A nanobody against a Sel1 repeat protein from Bartonella australis

The target is a Sel1 repeat-containing protein from Bartonella australis, or possibly one domain of it. Its binding site is made of helices and adjoining loops, and is rich in glutamine.

Target sequence: MYDYGQGAAQDYPEAVKWYQLAAQQGHALAQHNLGIIHRDGLGAAQNYEAAYMWSIVSLSQQQNFRTLRLRDHVASQLSQKQIARAQKATQLCINSDYKNC

Starting nanobody (VHH): EVQLQASGGGLVQAGGSLRLSCAASGRTFSINRMAWFRQAPGKEREFVTAINMNLGLTSYTDSVKGRFTISRDNAKNTVYLEMNSLKPEDTAVYYCATALPGRQGRTRSLSLYDYWGQGTQVTVSS

Predicted starting complex, target first:
């Protein structure tokens, strides 16, 4: 099995849907994997602001060195304005209990 | 084992303010999340607010947004709830709660939280 819960024959958009459902239930590993998906554009468009947001949401659930490295890497690719925007999106996601992410 | 002590409740007139505190003791080195719930007589315990202790990220139920502010003091393993513009419907026993390390789930769910304080009464008169 690969990192996305399905065999290599499964398309990435279906795997992304599974991670989204689990992330909405507060599963830190799924939230981390959505961060990776958005960093690398795996079944979703590459989006470093979304990757940043998901890494922080995951860290709010569980500290994880891999997730810290993900956050730091994507942050290094963002301007201060982009980081501020992603932080606001993070607050909205958490405040809605993962419903509005 | 974690023990939680909530304090700061009392009687206040509508429009007034109170500050609650919740101090954690025992095995506190891995406390990551602390939350306030409240329970009015005859009602189910409901989510009020939560804070992530290491990141400072907060969540509020809609009815208290803009009136209540949660904050933390990590050195004391303590959270505070500043309650402003209090209304009679805020009358309840306020409980603080925390989850075991590695617990995952929805922050507003009662089942996420493993340790609960005994509560402090807040009464808002009109």
């Amino acid at each position: 099995m690969y990192d996305y819960g399905q065999g290599a024959a499964q398309d990435y958009p279906e795997a992304v849907k599974w991670y989204q459902l689990a992330a909405q239930q507060g599963h830190a590993l799924a939230q981390h994997n959505l961060g990776i998906i958005h960093r690398d554009g795996l079944g979703a468009a590459q989006n470093y602001e979304a990757a940043y947001m998901w890494s922080i949401v995951s860290l709010s659930q569980q500290q994880n060195f891999r997730t810290l490295r993900l956050r730091d890497h994507v942050a290094s690719q963002l301007s201060q304005k982009q980081i501020a925007r992603a932080q606001k999106a993070t607050q909205l996601c958490i405040n809605s209990d993962y419903k509005n992410c | 084992e974690v023990q939680l002590q909530a304090s700061g409740g009392g009687l206040v007139q509508a429009g007034g303010s109170l500050r609650l505190s919740c101090a954690a003791s025992g095995r506190t080195f891995s406390i990551n999340r602390m939350a306030w719930f409240r329970q009015a007589p005859g009602k189910e315990r409901e989510f009020v607010t939560a804070i992530n202790m290491n990141l400072g990220l907060t969540s509020y139920t809609d009815s208290v947004k803009g009136r209540f502010t949660i904050s933390r003091d990590n050195a004391k393993n303590t959270v505070y709830l500043e309650m402003n513009s209090l209304k009679p419907e805020d009358t309840a026993v306020y409980y603080c709660a925390t989850a075991l390390p590695g617990r995952q789930g929805r922050t507003r769910s009662l089942s996420l939280y493993d340790y609960w304080g005994q509560g402090t009464q807040v009464t808002v008169s009109s």

Residues are numbered sequentially along each chain, not by an antibody scheme. Every structure and binding outcome here is predicted, and none is measured.

The site draws mainly on three stretches of the target: Q24 to L29, I56 to Q63, and T90 to Y98. At the start, the binder's CDR2 loop lies against the second and third, CDR1 reaches target Q61, and CDR3 touches all three. Each mutant is made from the current lead, the best design so far, and compared with it.

1. Is the L55R mutant worse at binding the target than the starting design? Yes, it is predicted to be far worse. Binder L55, in CDR2, rests against target L59 and S60 on a helix. Arginine brings a charge next to that target leucine, where shedding water would probably be costly. The mutant has no reliable modelled pose, so this remains an inference. Leucine stays.

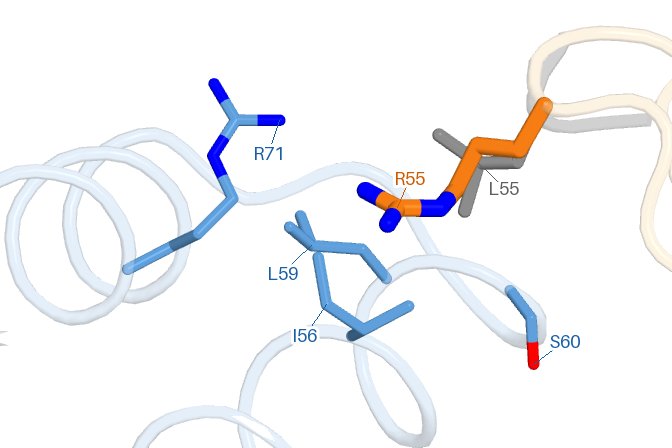
L55R is laid onto the starting pose near target I56, L59, S60 and R71, with the old side chain gray, the new one orange and target residues blue. Each close-up shows one of several predicted models, with close polar atoms joined by dashes; some don't hold up in repeat predictions, and the text doesn't count them.

2. What does R106Y do to affinity for the target? It sharply lowers the predicted affinity. Binder R106, in CDR3, forms a salt bridge with target D97, hydrogen bonds to the backbones of Q24 and D97, and lies against Q25, though it also sits near the like charge of K99. Tyrosine cannot form that salt bridge, which may explain the loss, but the mutant's placement is uncertain. The edit is dropped.

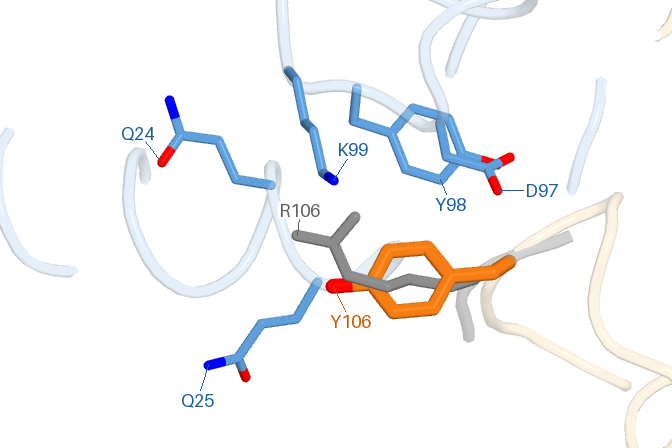
R106Y is shown with target Q24, Q25, D97, Y98 and K99.

3. Does R106T weaken or strengthen the binder's grip? It weakens it in the prediction. Threonine is short and neutral, so it is unlikely to span target Q24 and D97 as arginine does, and it offers no opposite charge to the aspartate. No dependable pose emerges to confirm this, and the starting design remains the current lead.

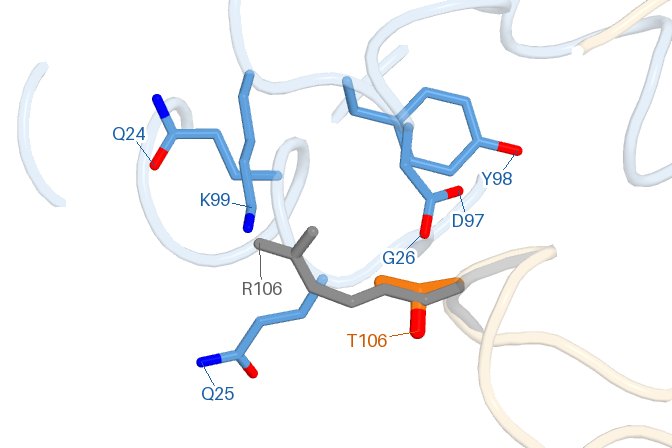
R106T is shown with target Q24 to G26 and D97 to K99.

4. Which word fits the binding of the Q104M mutant, stronger or weaker? Weaker, as modelled. Binder Q104, in CDR3, sits against target A28 and hydrogen bonds to its backbone and to Q62. Methionine is similar in size but lacks the amide, which suggests that filling the space is not enough here. Its own contacts cannot be assigned with confidence, and glutamine stays.

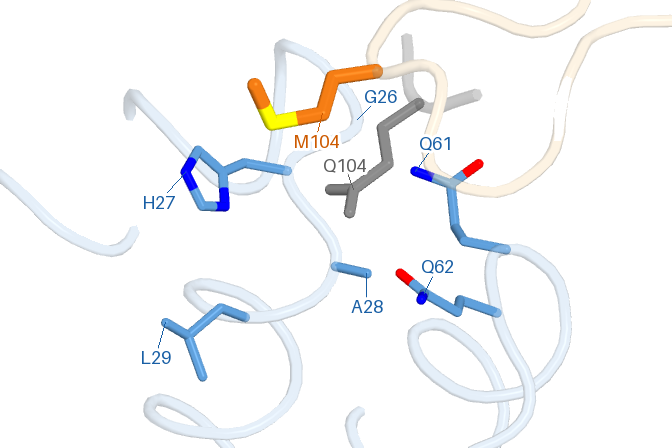
Q104M is shown with target G26 to L29, Q61 and Q62.

5. Is the L55Y version a better binder than the current lead? Yes, it is predicted to be better. Tyrosine keeps the contacts with target L59 and S60 and extends to I56, so its broad ring plausibly covers more of this largely nonpolar patch. Nearby, binder L57 now meets target T90 and Q91, and binder T58 gains a hydrogen bond to Q91, while binder R33 loses its bond to target Q61. L55Y is carried forward.

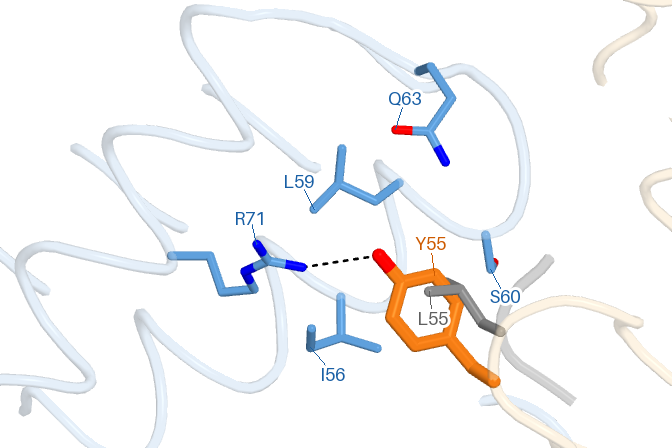
L55Y is shown with target I56, L59, S60, Q63 and R71.

6. Is the N54R mutant worse at binding than the current lead? No, its computed binding is better. Binder N54, in CDR2, only grazes Q63 in a target loop, whereas arginine settles against it. No new salt bridge or hydrogen bond appears, so the benefit may come from the longer side chain's reach. N54R joins L55Y in the current lead.

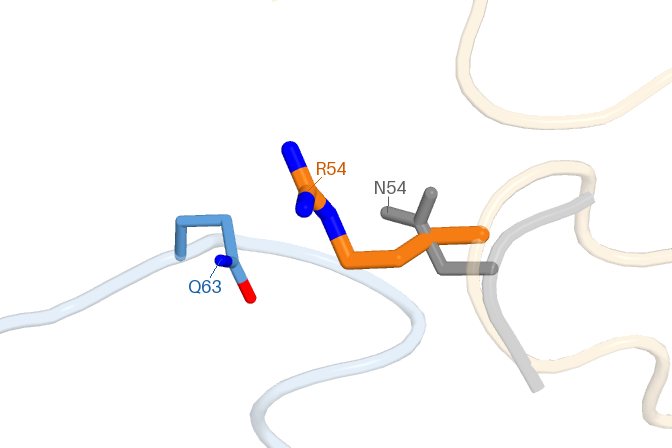
N54R is shown beside target Q63.

7. What does G105T do to affinity? It lowers it greatly in the prediction. The backbone of binder G105, in CDR3, hydrogen bonds to the backbone of target G26 and to Q61. Threonine loses these bonds and merely brushes target Q25, G26, Q61 and Y98, probably because a side chain keeps the loop from approaching closely. New hydrogen bonds from binder R33 to the target S60 backbone and from binder T107 to target Y98 do not make up the difference. Glycine stays.

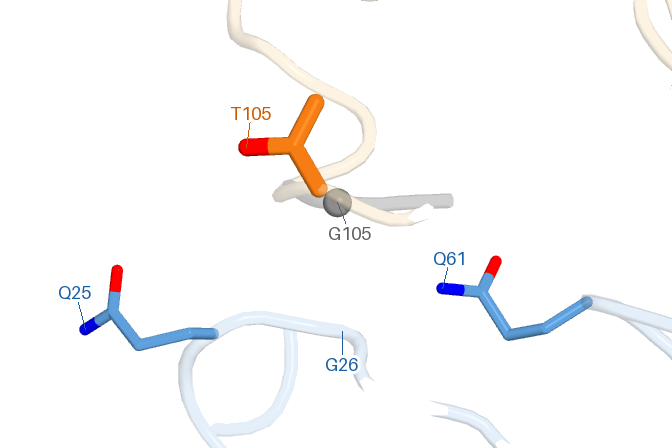
G105T is shown with target Q25, G26 and Q61.

8. Does P101D weaken or strengthen the grip? It strengthens the modelled grip. Binder P101, in CDR3, has no consistent contact with the target, and aspartate only skims Q61, Q62 and Q63, so direct contacts explain little. Elsewhere, binder G102 gains a backbone-to-backbone hydrogen bond with target Q61, and binder N32 comes to rest against the same glutamine. Replacing the rigid proline may let the loop fit better. P101D is carried forward.

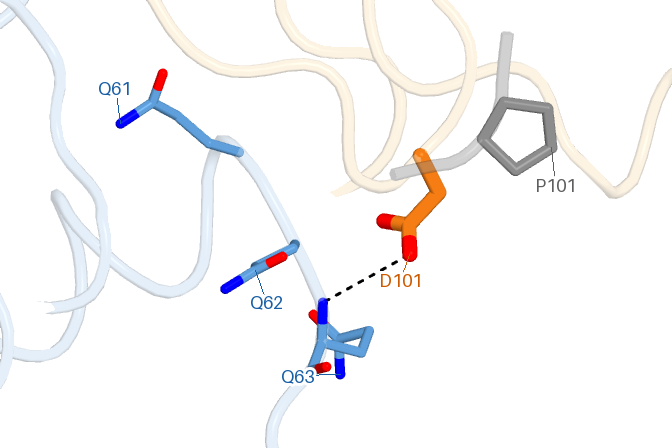
P101D is shown near target Q61, Q62 and Q63, with the old binder laid onto the new pose.

9. Is binding stronger or weaker with R106L? Much weaker, according to the prediction. In the current lead, binder R106 still lies against target D97 and near K99, but no longer shows its original salt bridge or hydrogen bonds. A branched, purely nonpolar leucine may suit these polar surroundings poorly, although the mutant cannot be placed reliably. The edit is not kept.

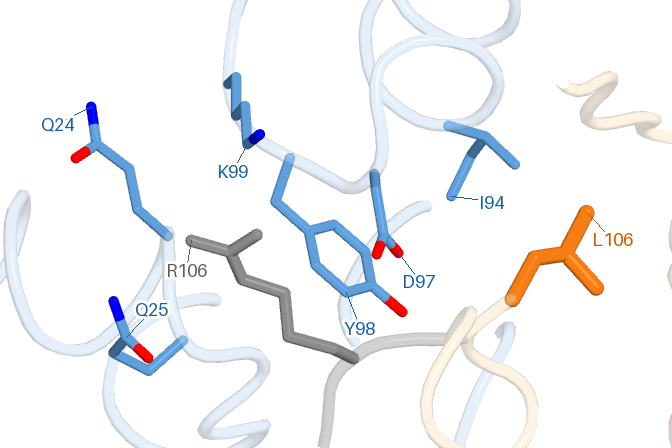
R106L is laid onto the earlier pose near target Q24, Q25, I94 and D97 to K99.

10. Is the R103Y version a better binder than the current lead? No, it is expected to be a far poorer one. Binder R103, in CDR3, makes only glancing contact with target Q61, and the mutant yields no trustworthy pose. The contacts do not explain so large a loss. Arginine stays.

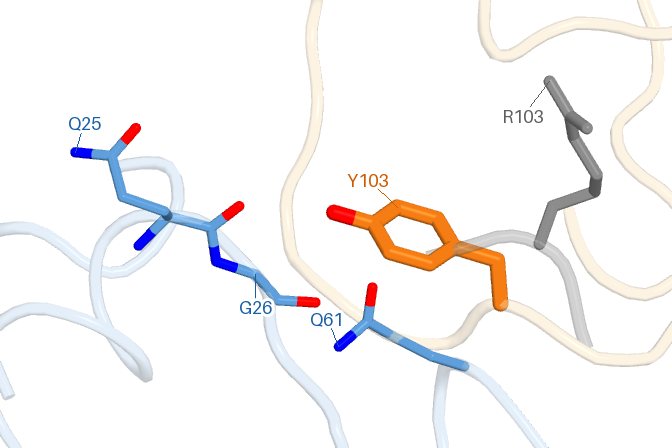
R103Y is laid onto the earlier pose near target Q25, G26 and Q61.

11. Is the N32K mutant worse at binding than the current lead? Yes, far worse in the prediction. Binder N32, in CDR1, hydrogen bonds to the backbone of target S60 and leans on Q61. Lysine still touches Q61, but its hydrogen bond moves to the Q61 backbone. The shorter asparagine may be better matched to S60, though this small shift hardly accounts for the size of the drop. The current lead is unchanged.

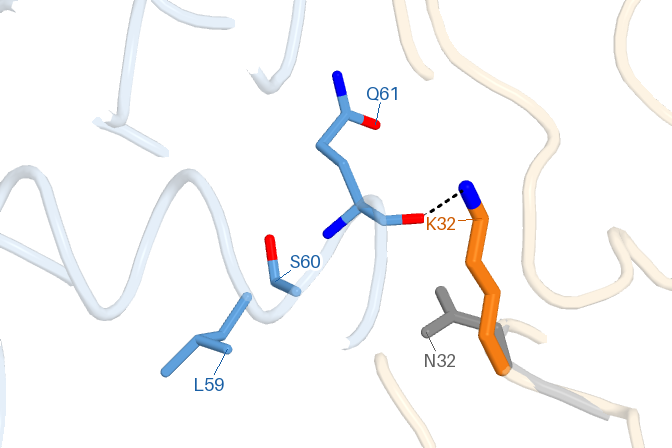
N32K is shown with target L59, S60 and Q61.

12. What does Y55R do to affinity? It lowers the computed affinity steeply. Binder Y55 now lies over target L59 and S60 and hydrogen bonds to Q63, while the arginine mutant has no well-defined pose. Arginine has fared badly here against both leucine and tyrosine, which supports the idea that this patch prefers an uncharged, largely nonpolar partner. Tyrosine stays.

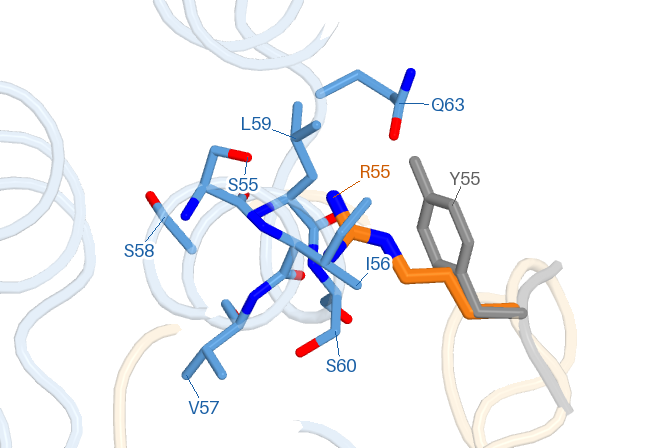
Y55R is laid onto the earlier pose near target S55 to S60 and Q63.

13. Does T58N weaken or strengthen the grip? Neither, as the predicted grip is essentially unchanged. Binder T58, in CDR2, hydrogen bonds to target Q91 through both its backbone and its side chain, and asparagine does the same. Either small polar residue seems able to do the job. With no clear gain, the current lead keeps threonine.

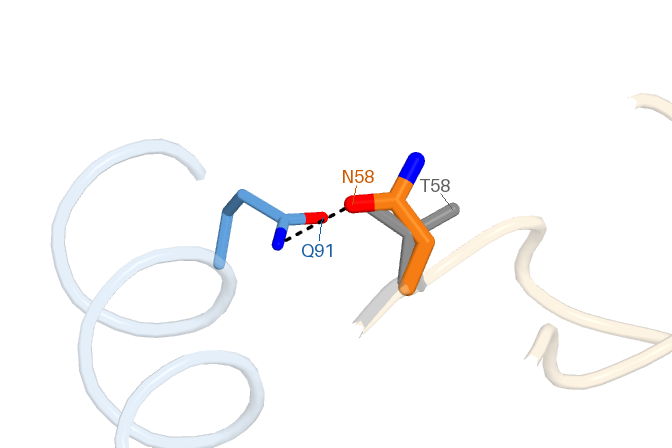
T58N is shown beside target Q91.

14. Which describes the G105R mutant's binding, stronger or weaker? Far weaker, as modelled. Like threonine, arginine gives up the backbone hydrogen bonds to target G26 and Q61 and makes only faint contact with them, Q25 and Y98. Binder R33 again picks up a bond to the target S60 backbone. When such different side chains lose in the same way, the likely lesson is that the position needs glycine's small size or backbone freedom. The edit is dropped.

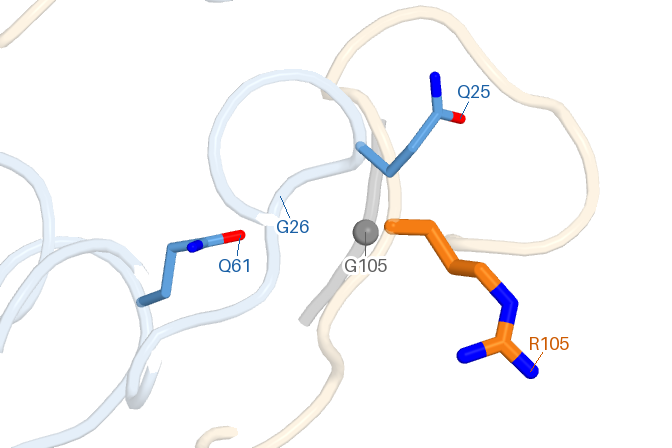
G105R is shown with target Q25, G26 and Q61.

15. Is the G102D version a better binder than the current lead? No, it is predicted to be much poorer. Binder G102, in CDR3, pairs its backbone with that of target Q61. Aspartate holds no lasting contact with the target, and binder N32 also stops resting against Q61. These are the contacts that arrived with P101D, so the added side chain may undo that arrangement of the loop. Glycine stays.

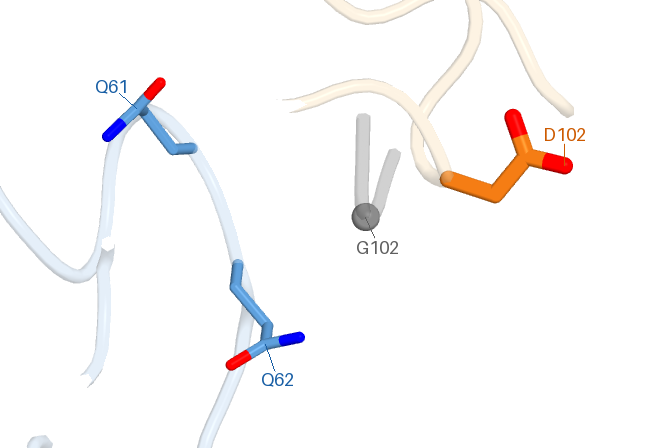
G102D is shown with target Q61 and Q62.

16. Is the R106Y mutant, made now from the current lead, worse at binding than that lead? No, it is predicted to be better. Arginine here only lies against target D97, near the like charge of K99. Tyrosine removes that charge and spreads across Q25, D97 and Y98. Binder R108 gains a salt bridge with target D97, the binder G105 backbone bonds to target Y98, and binder S59 moves its hydrogen bond from the backbone of target N95 to that of I94. The same edit fares far worse in the starting design, perhaps because R106 there has a salt bridge and hydrogen bonds to lose. Which of the intervening edits makes the difference is not isolated. R106Y is kept.

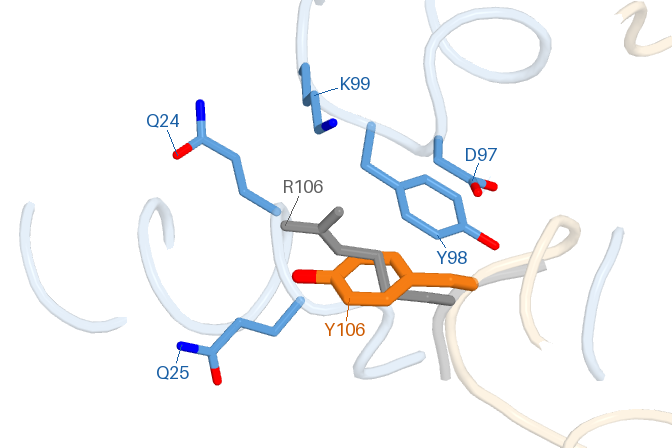
R106Y is shown among target Q24, Q25, D97, Y98 and K99.

The best design overall is N54R/L55Y/P101D/R106Y. It is predicted to bind far better than the start, and its interface is modelled with confidence.

Final sequence: EVQLQASGGGLVQAGGSLRLSCAASGRTFSINRMAWFRQAPGKEREFVTAINMRYGLTSYTDSVKGRFTISRDNAKNTVYLEMNSLKPEDTAVYYCATALDGRQGYTRSLSLYDYWGQGTQVTVSS

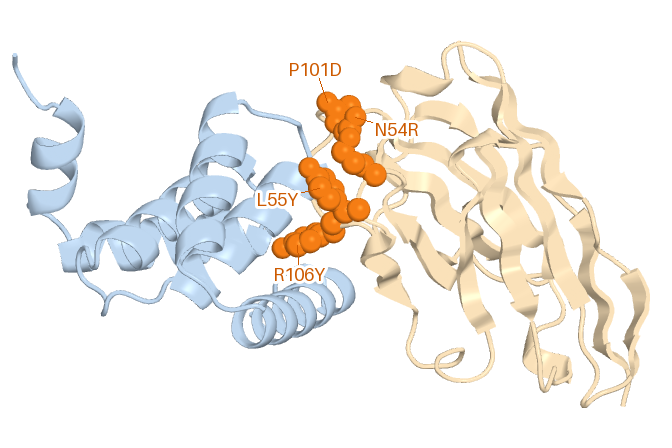
The whole final complex is shown with the target pale blue, the binder pale orange and the side chains that differ from the start as orange spheres.

So what does this target want from a binder? In CDR2, the predictions favor an uncharged aromatic at 55 over target L59 and S60, and a long side chain such as arginine at 54 to reach Q63. Binder L57 covers target T90, Q91 and I94, and either threonine or asparagine serves at 58 beside Q91. Binder N32 and N52 both hydrogen bond to the target S60 backbone, though N52, like L57, is not tested by any edit.

In CDR3, the predictions favor close backbone contact: glycine at 102 and 105 against target Q61 and G26, and aspartate over proline at 101. Position 104 does better with glutamine's amide, which bonds to target A28 and Q62. At 106, tyrosine is favored only with the other kept edits in place, in an interface where binder R108 pairs with target D97.

The predictions argue against giving the binder arginine at 55, lysine at 32, tyrosine at 103, methionine at 104, threonine or leucine at 106, or a side chain at either of those glycines. They also favor retrying a rejected edit once the contacts around it have changed.